Antibody variants against a DUF2442 domain-containing protein

The target is a DUF2442 domain-containing protein from Rhodospirillales: MNLFEITAAVAHPDHTVTITWTDGMIGVVDFLPIIDRGGWFTPLRDGDYFAATMVVLPGGAGVTWPEEIDYSADFLRLVAFPDGLPG

The starting antibody Fv, numbered sequentially along each chain, is: VH: QVQLVQSGAEVKKPGASVKVSCKAFGYTSIIPSTHWVRQAPGQGLEWVGWIMRFRGRTNYAQKFQGRVTMTRDTSISTAYMELSRLRSDDTAVYYCARENMLLLVMVIWGQGTMVTVSS VL: DIQMTQSPSSVSASVGDRVTIACRASESIDYNVNWYQQRPGKAPQLLIYAASTLYSGVPSRFSGSGSGTDFTLTINSLQPEDFATYYCQQDYTRRGTFGGGTKLEIK

The two are predicted to dock like this:
Amino acid sequence: MNLFEITAAVAHPDHTVTITWTDGMIGVVDFLPIIDRGGWFTPLRDGDYFAATMVVLPGGAGVTWPEEIDYSADFLRLVAFPDGLPG
Amino acid sequence: QVQLVQSGAEVKKPGASVKVSCKAFGYTSIIPSTHWVRQAPGQGLEWVGWIMRFRGRTNYAQKFQGRVTMTRDTSISTAYMELSRLRSDDTAVYYCARENMLLLVMVIWGQGTMVTVSS
Amino acid sequence: DIQMTQSPSSVSASVGDRVTIACRASESIDYNVNWYQQRPGKAPQLLIYAASTLYSGVPSRFSGSGSGTDFTLTINSLQPEDFATYYCQQDYTRRGTFGGGTKLEIK
Repeated sequence: MNLFEITAAVAHPDHTVTITWTDGMIGVVDFLPIIDRGGWFTPLRDGDYFAATMVVLPGGAGVTWPEEIDYSADFLRLVAFPDGLPG
Repeated sequence: QVQLVQSGAEVKKPGASVKVSCKAFGYTSIIPSTHWVRQAPGQGLEWVGWIMRFRGRTNYAQKFQGRVTMTRDTSISTAYMELSRLRSDDTAVYYCARENMLLLVMVIWGQGTMVTVSS
Repeated sequence: DIQMTQSPSSVSASVGDRVTIACRASESIDYNVNWYQQRPGKAPQLLIYAASTLYSGVPSRFSGSGSGTDFTLTINSLQPEDFATYYCQQDYTRRGTFGGGTKLEIK
């Protein structure tokens, strides 16, 4: 397994995140389907809040929001460039 | 296919501790969130707690605060639940369950581990 | 904590019947309810998430509805393999609590 770390990520008010990984690939992940579930994701429905509060974790390991909603760099890579998601 | 395999049945005396393991097979992505749910004989499901998919933060049901510890070893895809100061009413089957990584809902369940607490 | 109250605690029905199981939350939880089926001696299996969305591979005779505090699971044309206990679960909070269960028995 080849682990990719995030070098840059920008969250947008339309609930997408543009991500650059250590190998130079750039991808976009759409979080709206997850956010539409509601529950603890509800604060992220505010697009400005979504965009303003996302943080890239130390070492580019993933992204996080203040609600402790975390996604790893590897998982985001698979979502952005699907090549047989597990299961 | 993704599969969760739990450690074997345990028989313990009151006051002891038990540590149950839950190893994921057939899945190589980084650390899913793992829930622990127990079921006393003839009773309903009771949520014990959760270790989050990334960073390993935990949330425990109030009744288990101070007695339960959930950990993980990412290098072997294994989650652990340790319950201390066991009482007879802790006798139950303990399940681990993994979230679907996109839906964030419990989808994949281990086979369960029977923990019996008796003198 | 959010309490989930299921009713009835048990129901007896015949093959082919339509069965409805209710679940009430102690406070509004939007549509954050999941339904699980547990056959005797087996781990629970997800049937429905987000109140009404059928999980992949679940027969279409299962359906869910509701929002806020009142939710239902409906089984149309009950089959012999539907003998099980059914649980609702809220995931509006990180401490996802289960209802007490409804045991479905065939007459």

All structures and binding effects described here are predicted by computation rather than measured in a laboratory.

Trial 1. Heavy R53->E outperforms the starting design in silico. Neither side chain holds a steady contact with the target, so any benefit is probably indirect. Elsewhere, heavy P32 now meets target F75 and heavy L104 meets target I34, while light R94 stops packing against target E68. This variant becomes the running best.

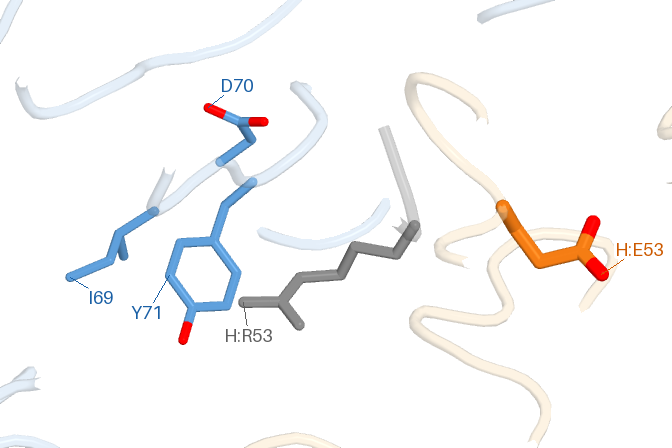
Heavy R53->E is shown near target I69, D70 and Y71, with the old side chain gray, the new one orange and target residues blue. Each close-up shows one of several predicted models, with close polar atoms joined by dashes; the discussion ignores those that don't recur across predictions.

Trial 2. With heavy F54->H and heavy V105->D, computed binding goes down. Heavy F54 lies across target L57, A61, G62, D70, Y71 and S72, and the smaller, more polar histidine loses G62 and Y71. Heavy D105 gains a salt bridge to target R37, which valine only grazes, but heavy R57 loses its bridge to target D70. The losses may outweigh the new charge pair, though neither replacement is isolated. Both are dropped.

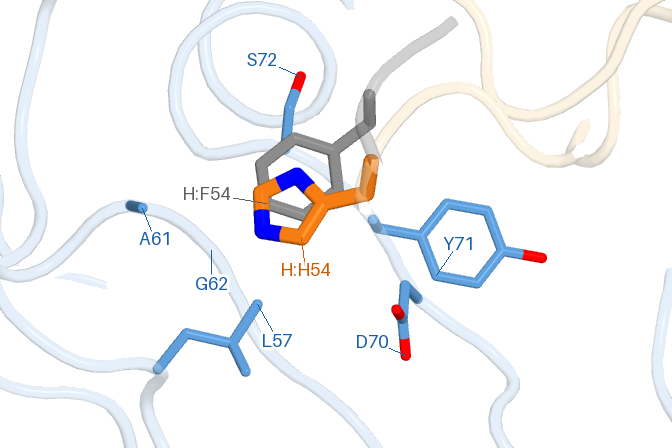
Heavy F54->H is shown with target L57, A61, G62, D70, Y71 and S72.

Trial 3. Heavy R55->K with heavy L102->V is predicted to be deleterious. The lysine still touches target D70 but lacks arginine's salt bridge to it and its contact with target L57, suggesting that positive charge alone is not enough. The shorter valine gives up leucine's contacts with target I34, F75 and V79. Either change could be responsible, and the running best stands.

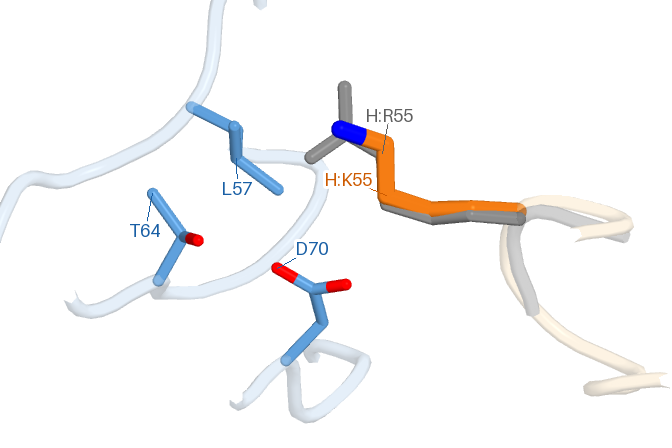
Heavy R55->K is shown with target L57, T64 and D70.

Trial 4. Heavy R57->Q lowers predicted affinity. Arginine rests against target E68 and D70 and forms salt bridges with both, whereas neutral glutamine offers only a hydrogen bond to E68. Because this replacement comes alone, it is good evidence that the acidic pair favors a positive partner here. The arginine stays.

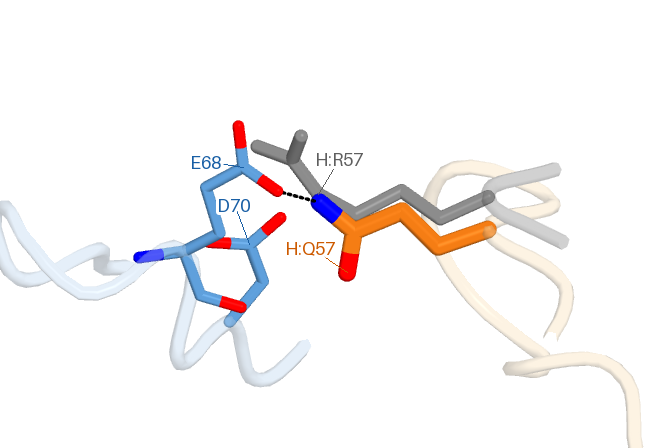
Heavy R57->Q is shown with target E68 and D70.

Trial 5. Heavy R57->Q, now paired with light D30->E, underperforms the running best in silico. The longer light E30 forms a salt bridge with target R45, which aspartate scarcely reaches. However, heavy Q57 again lacks arginine's bridges, and heavy I30, P32 and L104 lose their packing on target D74, F75 and I34, respectively. The added bridge apparently cannot compensate, and neither replacement is kept.

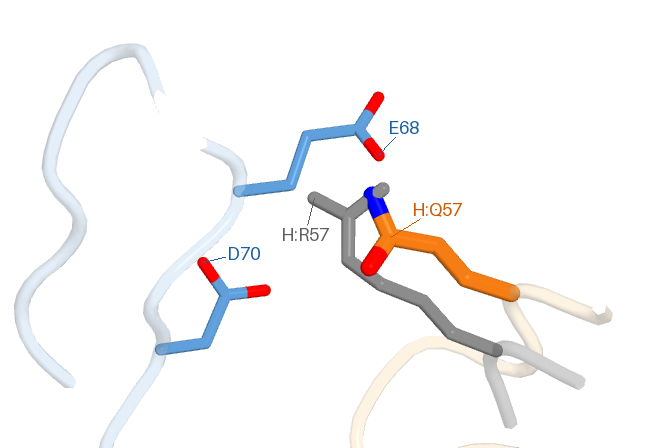
Heavy R57->Q appears beside target E68 and D70.

Trial 6. With heavy F54->Y and heavy R57->Y, predicted affinity falls sharply. The antibody cannot be placed reliably on the target, so there are no new contacts to interpret. Tyrosine at heavy 57 removes the charge facing target E68 and D70, and an added hydroxyl at heavy 54 may fit poorly, but these explanations are only inferences. The pair is discarded.

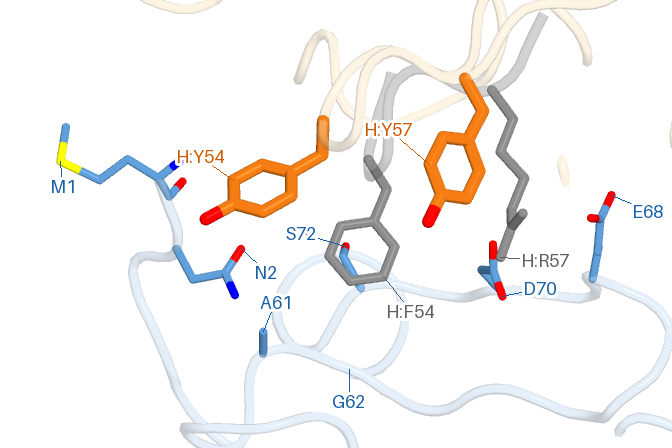
Heavy F54->Y and R57->Y are laid onto the earlier design's pose, near target residues including A61, G62, E68, D70 and S72.

Trial 7. Light N34->D with light T93->F is predicted to be roughly neutral. Light D34 turns a marginal contact with target R37 into a salt bridge, and light F93 lies against target G39, where threonine only brushes target W40. Other contacts appear too, while heavy M101 loses target L78. Added contacts therefore need not improve computed binding, and the running best is unchanged.

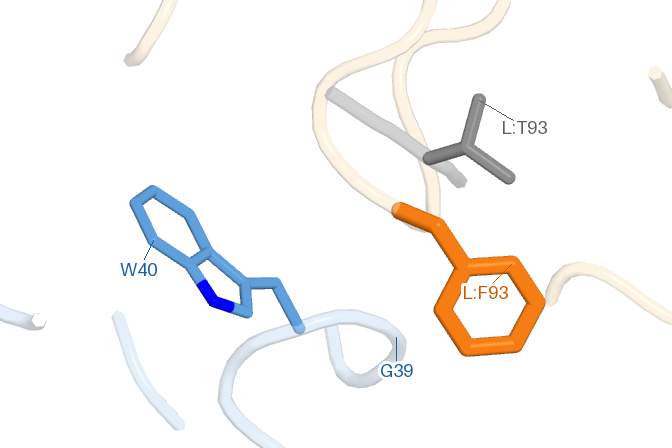
Light T93->F is shown with target G39 and W40.

Trial 8. Heavy F54->H and heavy R55->S together give lower predicted affinity. Of phenylalanine's broad footprint, histidine retains only target A61. Serine hydrogen-bonds to target D70 but loses the salt bridge and the contact with target L57. The whole pose also shifts, suggesting that these two neighbors jointly help to seat the antibody. Neither replacement is carried forward.

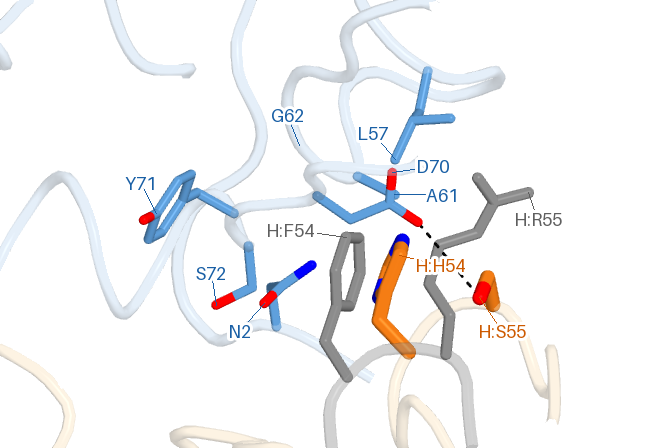
Heavy F54->H and R55->S are shown with target residues including L57, A61, D70 and Y71.

Trial 9. With heavy M52->N and heavy L103->Y, computed binding goes up. The contacts do not explain why: asparagine makes less contact with target D70 than methionine does, and tyrosine keeps the same backbone hydrogen bond to target R37 as leucine. Neither can be credited separately, and both enter the running best.

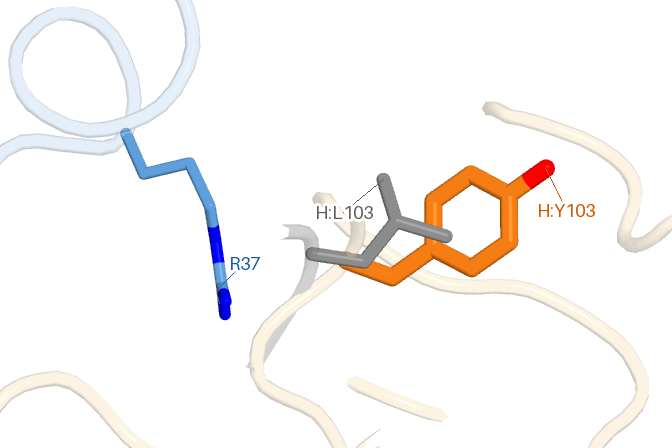
Heavy L103->Y is shown with target R37.

Trial 10. Heavy F54->I is predicted to be deleterious. Isoleucine keeps target D70, Y71 and S72 but loses L57, A61 and G62. New hydrogen bonds link heavy N52 to target D70 and heavy R55 to target T64, while some packing elsewhere disappears. Hydrophobicity alone seems insufficient, probably because a branched side chain cannot span the patch as a flat ring does. Phenylalanine stays.

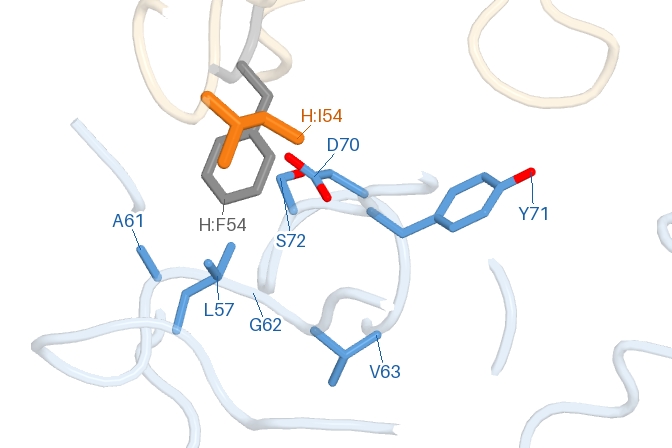
Heavy F54->I is shown with target L57, A61, G62, V63, D70, Y71 and S72.

Trial 11. Heavy Y103->H leaves predicted affinity about the same. The backbone hydrogen bond to target R37 fades to a glancing contact, which suggests that neither this bond nor tyrosine's particular ring is essential. The running best keeps heavy Y103.

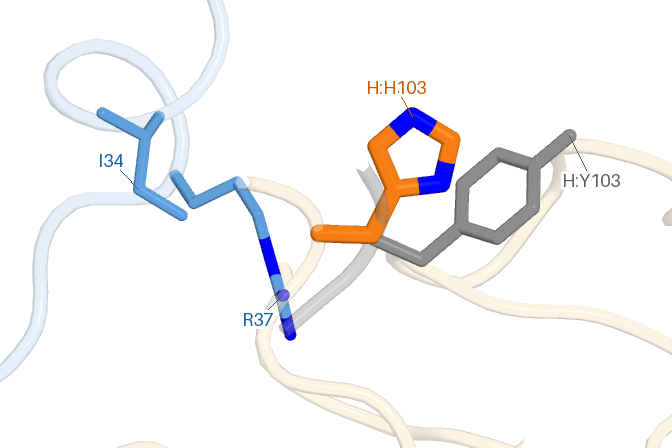
Heavy Y103->H is shown with target I34 and R37.

Trial 12. Light R94->E underperforms in silico. Both side chains lie against target W40, but glutamate loses arginine's hydrogen bond to the target E67 backbone and its salt bridge with target E68. Heavy R57 also lets go of target D70. A negative charge is probably repelled by this acidic stretch, and the replacement is dropped.

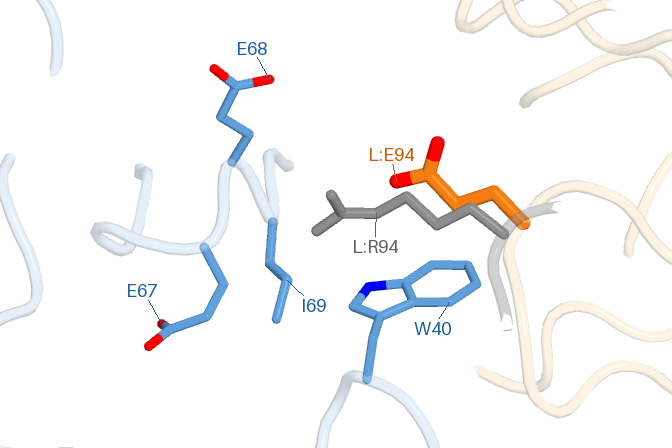
Light R94->E is shown with target W40, E67, E68 and I69.

Trial 13. Heavy F54->N with heavy L104->D makes predicted affinity far lower. No dependable bound arrangement emerges, so only the old contacts offer clues. Heavy F54 covers the patch around target L57 and Y71, and heavy L104 sits against target I34 and F41. Small polar or charged side chains plausibly suit neither surface, although their effects cannot be separated. The running best stands.

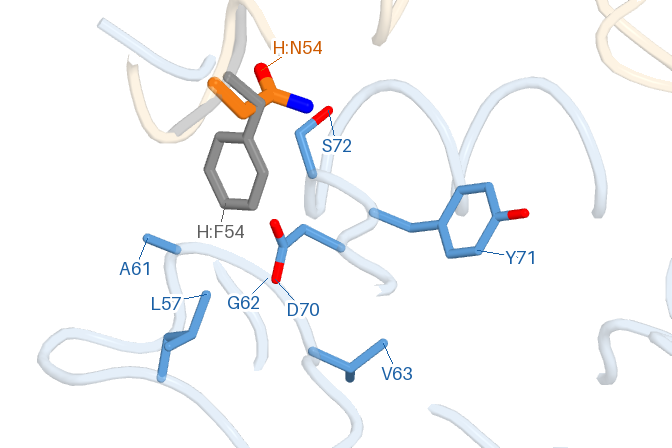
Heavy F54->N is laid onto the earlier design's pose, with target L57, A61, G62, V63, D70, Y71 and S72.

Trial 14. With heavy I31->L and heavy L102->N, predicted affinity rises. Heavy L31 reaches target F75, whereas isoleucine has no stable contact. Heavy L102 no longer touches the target steadily in the running best, and neither does the asparagine replacing it. New hydrophobic packing may help, as may a polar residue at a disengaged position, but the trial does not distinguish them. Both are carried forward.

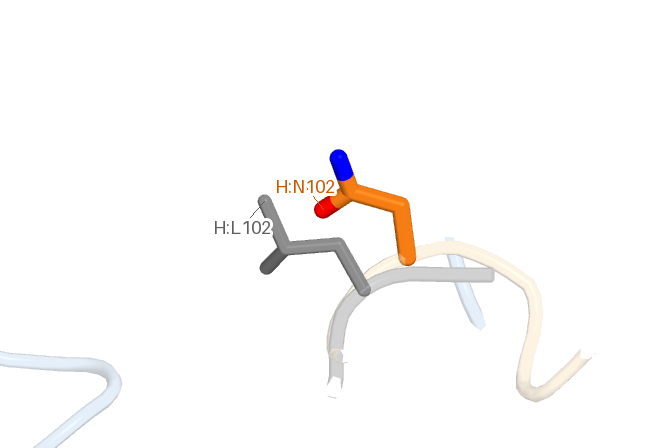
Heavy L102->N is shown, with no target residue close enough to be drawn.

Trial 15. Heavy P32->I with heavy Y103->L sends computed binding down. Isoleucine keeps proline's contact with target F75 but loses target Y71. Nearby, heavy I30 and L31 come away from target D74 and F75, so proline may help shape this loop. Heavy L103 trades tyrosine's packing on target P33, present in the running best, for a backbone hydrogen bond to target R37. Either replacement may contribute, and neither is kept.

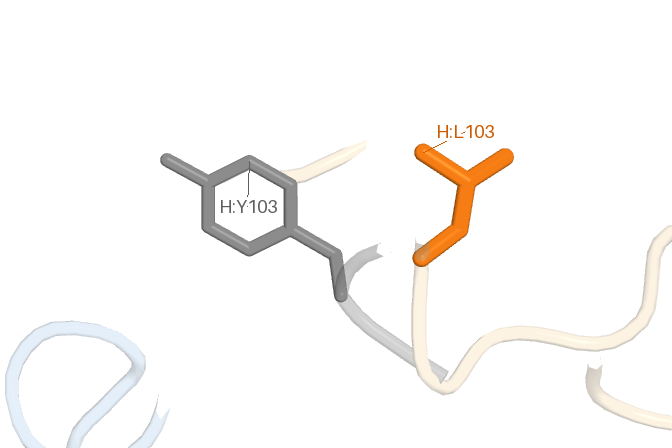
Heavy Y103->L is shown with the old binder laid onto the new pose and no target residue close enough to be drawn.

The overall best is the design from trial 14, carrying heavy I31->L, M52->N, R53->E, L102->N and L103->Y. It far outperforms the start in silico, and its interface is predicted with moderate confidence.

Its sequence is: VH: QVQLVQSGAEVKKPGASVKVSCKAFGYTSILPSTHWVRQAPGQGLEWVGWINEFRGRTNYAQKFQGRVTMTRDTSISTAYMELSRLRSDDTAVYYCARENMNYLVMVIWGQGTMVTVSS VL: DIQMTQSPSSVSASVGDRVTIACRASESIDYNVNWYQQRPGKAPQLLIYAASTLYSGVPSRFSGSGSGTDFTLTINSLQPEDFATYYCQQDYTRRGTFGGGTKLEIK

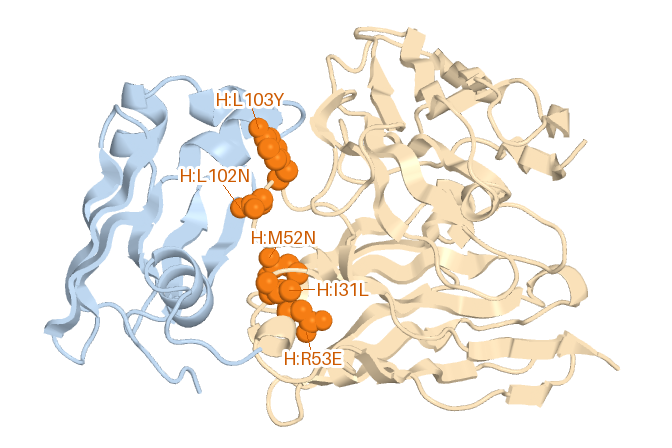
The final complex is shown with the target pale blue, the binder pale orange and the side chains that differ from the start as orange spheres.

Against this target, the predictions favor a flat, nonpolar ring surrounded by positive charges. Heavy F54 covers target L57, A61, G62 and D70 through S72. Arginines at heavy 55, heavy 57 and light 94 supply the salt bridges to target E68 and D70.

The favored design also brings nonpolar surfaces to the target's helices. Heavy Y27, I30, L31, P32 and M101 together cover target D74, F75, L78 and V79. Heavy Y103 meets target P33, and histidine fares about as well at that position. Light N32, D91 and Y92 engage target R37, G39 and W40 through hydrogen bonds, a salt bridge and packing, though no trial tests them. Heavy 52, 53 and 102 accept polar side chains without steady target contacts.

The predictions argue against neutralizing heavy R57, reversing the charge of light R94 or replacing heavy F54 with isoleucine. Paired replacements also counsel caution about polar residues at heavy 54, an acid at heavy 104, and changes to heavy P32 or R55. Extra salt bridges to target R37 or R45 bring no net predicted gain in the combinations tried.